Researcher: A binder has to cover a protein's greasy side chains while satisfying the charges and backbone groups among them. Here that surface belongs to a CENP-V/GFA domain-containing protein, and the starting design is a helical minibinder of 67 residues.

Target: MSAAPETPSESYEINGSCHCGAIKFKANNVDLGKVGRCNCTICTATGKLGTMLKPGDISVTNTPSGEPVVARYANTTDTSLFPPELTYYSPAYHRGECKKGEEWGRHFFCKTCSTNLFIVGNIPVNNIGEILSVNVLALDLKGLGKDLKEVVRPEKMRYVNGLDNTFTASQGEPHAHGLW

Starting design: GSSSFGSPQNDYKLRQAMLRVLNEIAAVQGQPPVDEEEFKKAFNKMSRDDRYELYFMLIMYLDFLER

Predicted complex (target, then binder):
């Protein structure tokens, strides 16, 4: 029986916001060494770079509850819980292919300045539930003293291929039809 | 025409790839394998964009669990 290895990770508490400042959030336990992107059409069209967080690691600061409401965002039908400028796009729901709350993913963005902030996914199979990805580009990296080029390193990123029928992932090697 | 997107063979391959990753996640979490028929029902209700996005998130979530 061996002790679990103590692996130091660079875990950060980082503020984030949309460009106009109407949506402000705090993200905890952010691992800036684990950034990835997909070559699928929605991720390409929105230009986001993601890193995963646990439910509850994001707190939107202008909600009335004060609780980490981002995890609750995955399937709520009560959108009055969102700040006025926060909205989402879900391909399935907004194309009329499912009922509100039945969609698997919600791309949250500011409806005033269009900044994409985070994706909340609801995996409707055993014991996975809600997962969250924050757009690294919405984080105040400058406030941490981090240059964007230090965080977004194409040779270090995870690339997920949704387009070439192999449905593969790579480290440091972009796929066809995607950026980097 | 285009045969690579939205084809039944493509949908089947994507569903099988997602199921494999879901079962890897389940194994890491000490859970039983995903019920294939329940997942097939959920998959069939998803748009194509949702399916691809979910695959991305599942791969990244598996990486997250292996921190």
């Amino acid at each position: 029986m061996s002790a679990a290895p103590e692996t130091p990770s660079e875990s950060y508490e980082i503020n984030g916001s949309c460009h106009c400042g109407a949506i402000k959030f705090k993200a905890n336990n952010v691992d800036l060494g684990k950034v990835g992107r997909c070559n699928c059409t929605i991720c390409t069209a929105t230009g986001k770079l993601g890193t995963m967080l646990k439910p509850g690691d994001i707190s939107v600061t202008n909600t009335p509850s004060g609780e980490p409401v981002v995890a609750r965002y995955a399937n709520t039908t009560d959108t009055s819980l969102f700040p006025p400028e926060l909205t989402y796009y879900s391909p399935a729901y907004h194309r009329g292919e499912c009922k509100k709350g039945e969609e698997w993913g919600r791309h949250f963005f500011c409806k005033t300045c269009s900044t994409n902030l985070f994706i909340v996914g609801n995996i409707p199979v055993n014991n996975i539930g809600e997962i969250l990805s924050v757009n690294v580009l919405a984080l105040d990296l400058k406030g941490l003293g981090k240059d964007l080029k230090e965080v977004v390193r194409p040779e270090k990123m995870r690339y997920v291929n949704g387009l070439d029928n192999t449905f593969t992932a790579s480290q440091g090697e972009p796929h066809a039809h995607g950026l980097w | 025409g285009s045969s690579s997107f939205g084809s039944p063979q493509n949908d089947y391959k994507l569903r099988q790839a997602m199921l494999r990753v879901l079962n890897e996640i389940a194994a890491v979490q000490g859970q039983p394998p995903v019920d294939e028929e329940e997942f097939k029902k959920a998959f069939n209700k998803m748009s194509r964009d949702d399916r691809y996005e979910l695959y991305f998130m599942l791969i990244m979530y598996l990486d997250f669990l292996e921190r």

Modeller: Every structure and outcome here is a computational prediction, unconfirmed by experiment. Each candidate adds swaps to the working design, the best so far, and is compared with it.

Researcher: What do M57R and D63I do in the binder's third helix?

Modeller: The candidate scores far below the start, with no reliable binding arrangement. Binder M57 had nestled against target M52, I119 and I131, while D63 paired with target R158. Burying a charge and removing a salt bridge could both hurt.

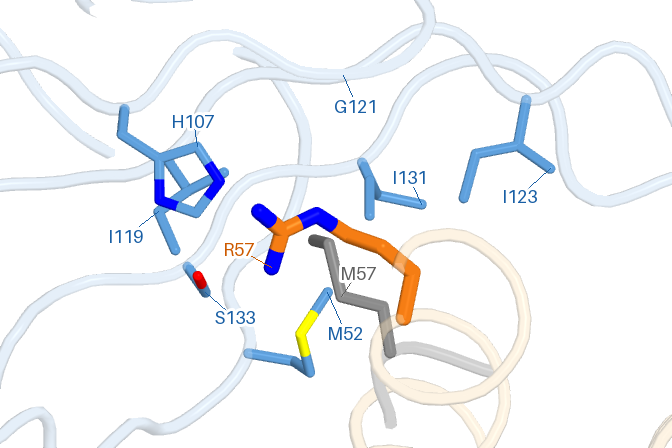
M57R is shown with the old side chain gray, the new one orange, and target residues including M52, I119 and I131 blue. Dashes in these pictures mark polar contacts in a single prediction; the discussion ignores those that don't recur across predictions.

Researcher: And F39L in the second helix, with F56Y in the third?

Modeller: This is a better predicted binder and becomes the working design. Y56 keeps the ring's packing against target G36, R37, C38 and V160 and adds a hydrogen bond to the G36 backbone. That may outweigh L39 drawing away from target V125 and binder Q31 losing its bond to target N127.

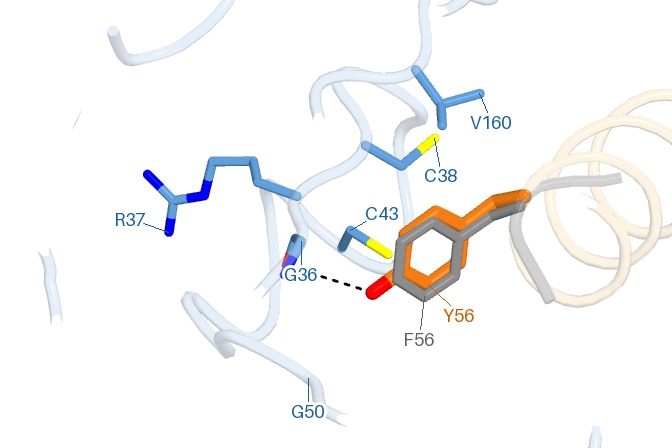
F56Y is shown with target G36, R37, C38 and V160.

Researcher: How about L22I in the first helix and R67H at the tail?

Modeller: The pair is predicted to be deleterious. I22 still meets target V125, but H67 merely rests against target K34, giving up arginine's salt bridge to target D31. Leaving that carboxylate without its partner may be the cost.

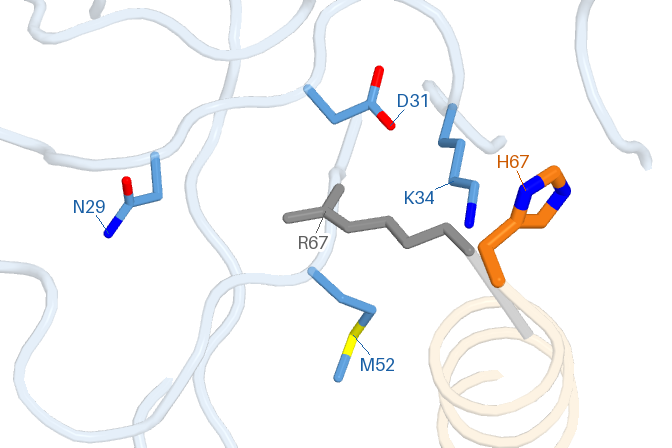
R67H is shown with target D31 and K34.

Researcher: What about L22Y with M57I?

Modeller: It scores below the working design. Y22 extends beyond target V125 to I123 and N126 and bonds to the P124 backbone. However, I57 loses target I119, suggesting that a shorter, branched side chain fills this patch less well than methionine.

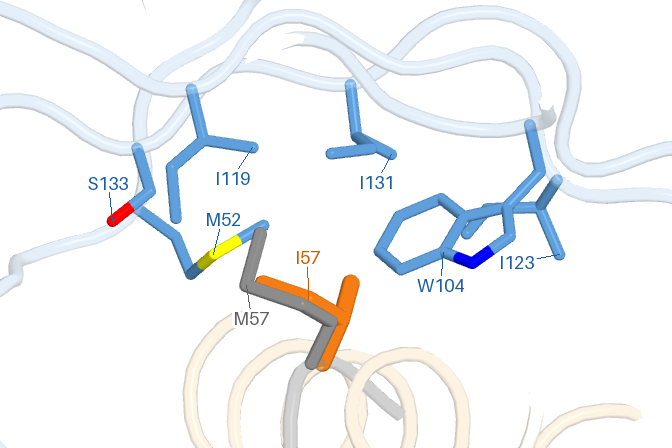
M57I is shown with target M52, W104, I119 and I131.

Researcher: Suppose the third helix takes D50W and F64Y.

Modeller: That gives a poorer predicted binder. W50 lies against target W104 and G105 but lacks aspartate's hydrogen bond to W104. Y64 keeps target M52 and K54 while losing L53. Either loss could matter.

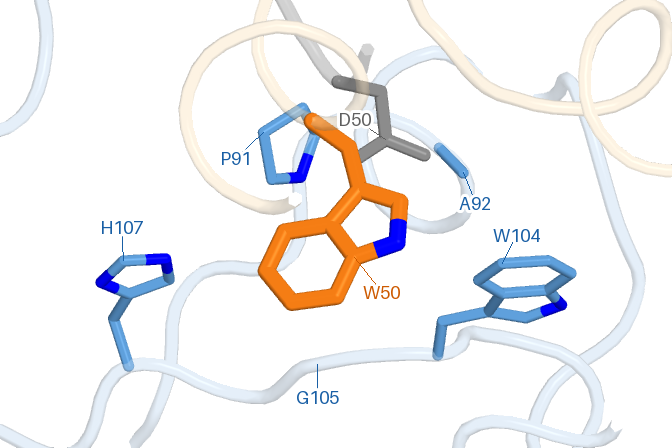
D50W is shown with target W104 and G105.

Researcher: What of N10E in the first helix, with Y52I and E53H in the third?

Modeller: Together they are predicted to be beneficial, and all are kept. The contacts don't explain why. Hydrogen bonds disappear from position 10 to target N165, from 52 to the target G162 backbone, and from 53 to target H107, although each new residue still touches that partner.

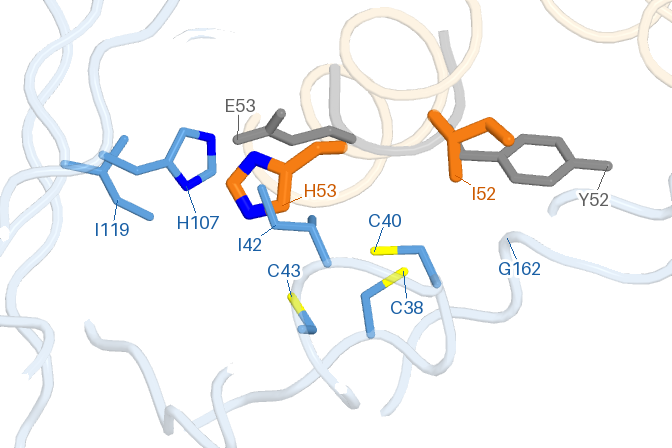
E53H and Y52I are shown with target C40, I42, H107 and G162.

Researcher: And S47G in the loop before the third helix, with D49N just inside it?

Modeller: This candidate scores below the working design. G47 largely lets go of target A92 and E97. N49 hydrogen bonds to target R95 and E97, but cannot keep aspartate's salt bridge to R95. The missing charge or a floppier loop may be responsible.

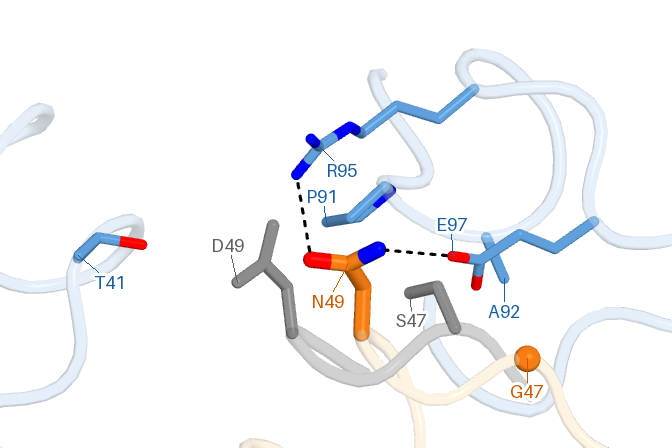
D49N and S47G are shown with target A92, R95 and E97.

Researcher: How do D50Y and D63P fare?

Modeller: They make a much poorer predicted binder that cannot be placed with confidence. D50 had touched target P91, and D63 had paired with target R158. Proline removes that charge and probably distorts the helix, while tyrosine may crowd its site.

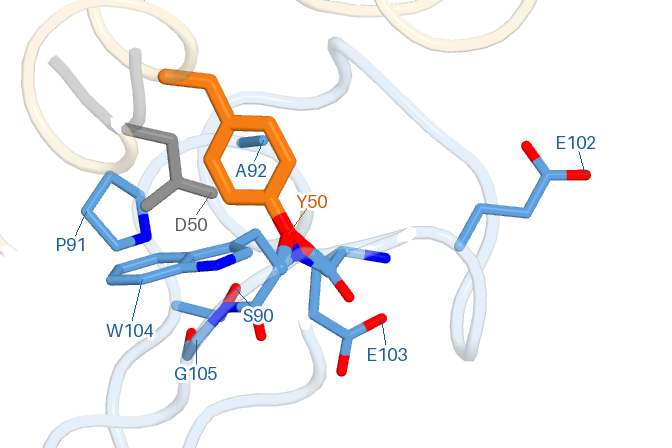
D50Y is shown with target P91, A92 and W104.

Researcher: What about D50I, with I25Y in the first helix?

Modeller: These swaps are predicted to be strongly deleterious, leaving the new contacts uncertain. I25 had leaned on target I128, and D50 on target P91. A ring may be too bulky at the former site, and isoleucine too nonpolar at the latter.

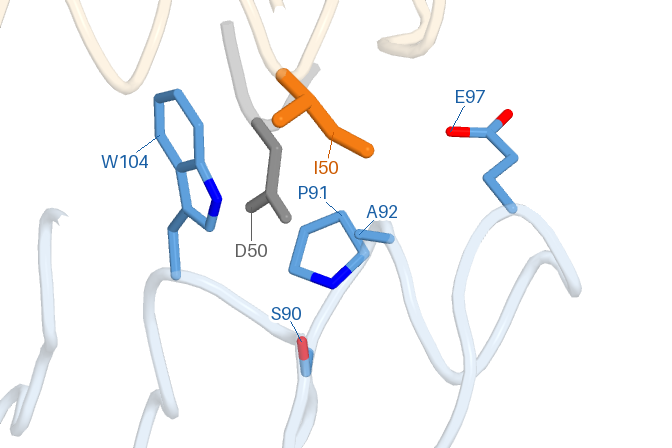
D50I is shown with target P91, A92 and W104.

Researcher: Take L54R, L58F and D63T, all in the third helix.

Modeller: The candidate scores far below the working design, and no dependable complex emerges. L54 had covered target W104 and I123, probably an awkward place for a charge. L58 had only grazed target I123, and threonine cannot replace D63's salt bridge to target R158.

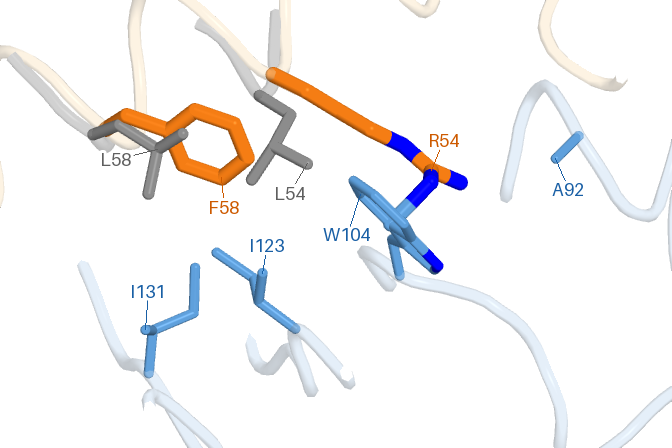
L54R and L58F are shown with target W104 and I123.

Researcher: What happens with A42F in the second helix and F64R in the third?

Modeller: The result scores above the working design and replaces it. Alanine reached only target P124, whereas F42 spreads across target W104, I123, P124 and V125, plausibly burying more nonpolar surface. R64 trades packing on target M52, L53 and K54 for hydrogen bonds to the target backbone at N29 and M52, despite K54's nearby positive charge.

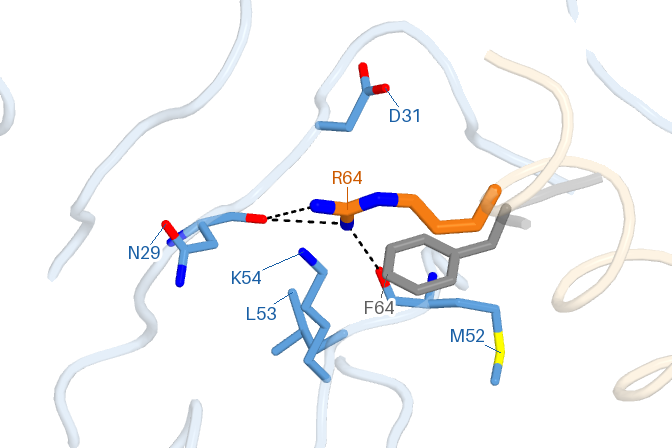
F64R is shown with target N29, M52 and K54.

Researcher: And F42E with R67N?

Modeller: That is a poorer predicted binder. E42 retains target P124 and V125 but loses W104 and I123, which likely prefer a ring to a carboxylate. Binder position 67 only brushes the target before and after.

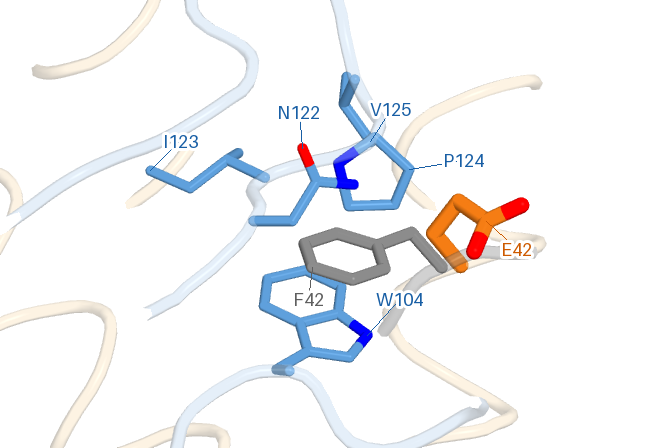
F42E is shown with target W104, I123, P124 and V125.

Researcher: How about L22Y, D50K and R64P together?

Modeller: They are predicted to be highly deleterious, with no trustworthy placement. L22 had made little contact, but D50 had hydrogen bonded with target A92 and W104, and R64 with target N29 and M52. Charge reversal and a proline within the helix are both plausible causes.

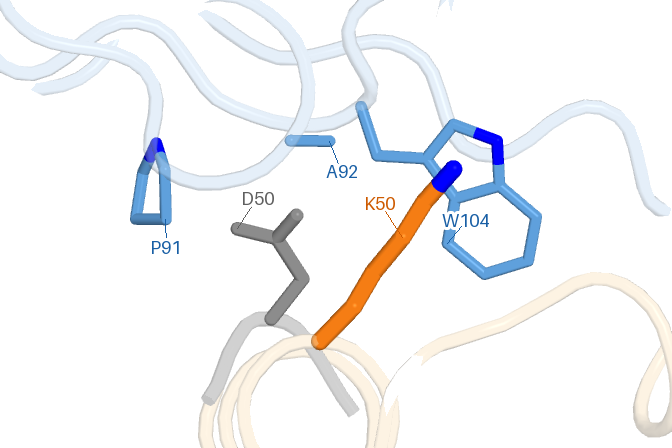
D50K is shown with target P91, A92 and W104.

Researcher: What do the valine swaps F42V and D50V give?

Modeller: A poorer predicted binder. Of the ring's partners, V42 keeps only target V125. V50 touches target P91 but drops the hydrogen bonds to A92 and W104. Valine seems too small for one site and too greasy for the other.

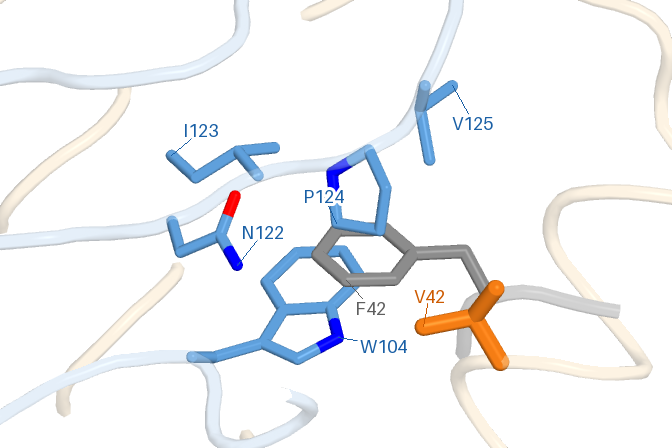
F42V is shown with target W104, I123 and V125.

Researcher: And D50E with Y55F in the third helix?

Modeller: The pair is predicted to be neutral and is not kept. E50 stays acidic and bonds to target W104, though no longer to A92. F55 loses the hydrogen bond to the target F167 backbone but still lies against V160 and F167, suggesting that the ring matters more than the hydroxyl.

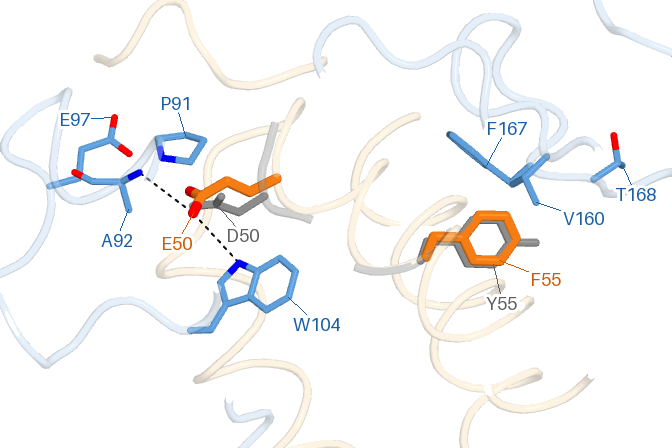
D50E and Y55F are shown with target A92, W104, V160 and F167.

Researcher: What about P33H in the loop after the first helix, with E38L in the second?

Modeller: It scores about level with the working design, which stays. P33 only skimmed target N126, and H33 finds no lasting partner. Position 38 grazes target V125 either way, so there was probably little to lose.

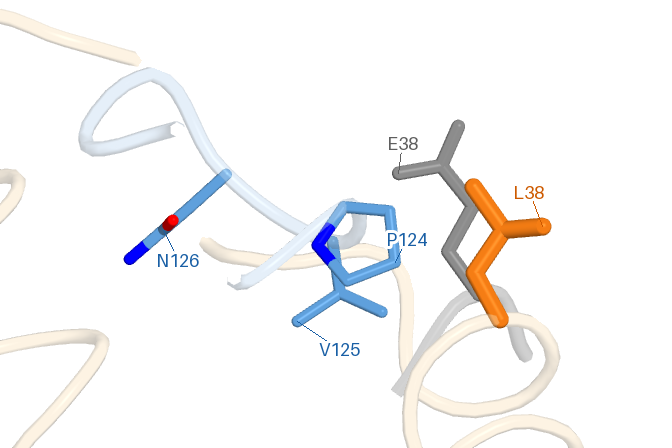
E38L is shown with target P124, V125 and N126.

Researcher: And Q31K in that same loop, with R67N?

Modeller: This is a better predicted binder, and both swaps are kept. Each old residue made only glancing contact. Now K31 hydrogen bonds to the target N126 backbone, while N67 bonds to target D31 and rests against K34. Either could help secure the edges of the interface.

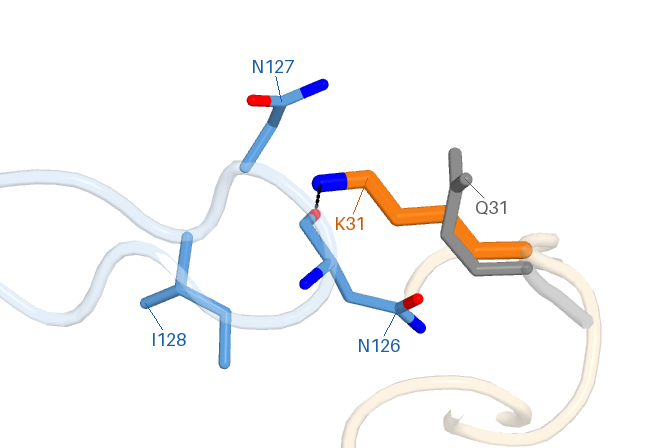
Q31K is shown with target N126, N127 and I128.

Researcher: Which design is best overall?

Modeller: That one, a far better predicted binder than the start, with a confidently modelled interface. It carries N10E, Q31K, F39L, A42F, Y52I, E53H, F56Y, F64R and R67N.

Final design: GSSSFGSPQEDYKLRQAMLRVLNEIAAVQGKPPVDEEELKKFFNKMSRDDRIHLYYMLIMYLDRLEN

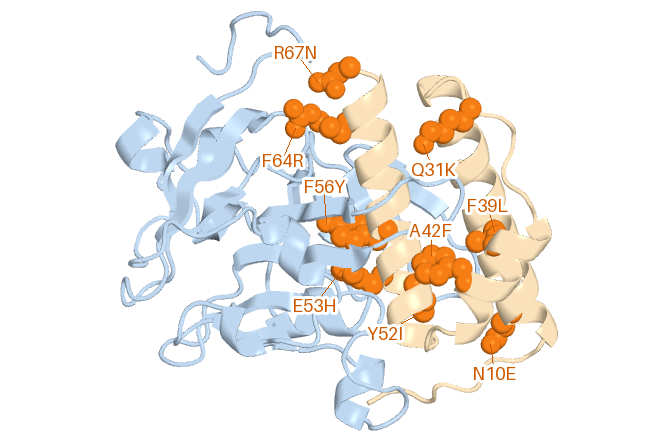
The final complex is shown with the target pale blue, the binder pale orange, and side chains that differ from the start as orange spheres.

Researcher: So what does this target want from a binder?

Modeller: The swaps came in groups, so individual preferences are inferences. The predictions favor a nonpolar face on the third helix: L54 against target W104 and I123, flexible M57 reaching target I119, and M60 and Y61 beside target M52. They also favor rings, with phenylalanine at binder position 42 covering target W104 and I123 through V125, an aromatic at 55 against target F167, and tyrosine at 56 bonding to the target G36 backbone.

Around that core, they favor acids at binder positions 49 and 63, opposite target R95 and R158, and at 50, where only the candidate with glutamate matches aspartate. Hydrogen bond donors appear to suit binder positions 31, 64 and 67. The predictions argue against charges at 42, 54 or 57, shorter side chains at 42 or 57, nonpolar or positive residues at 50, and proline in the third helix.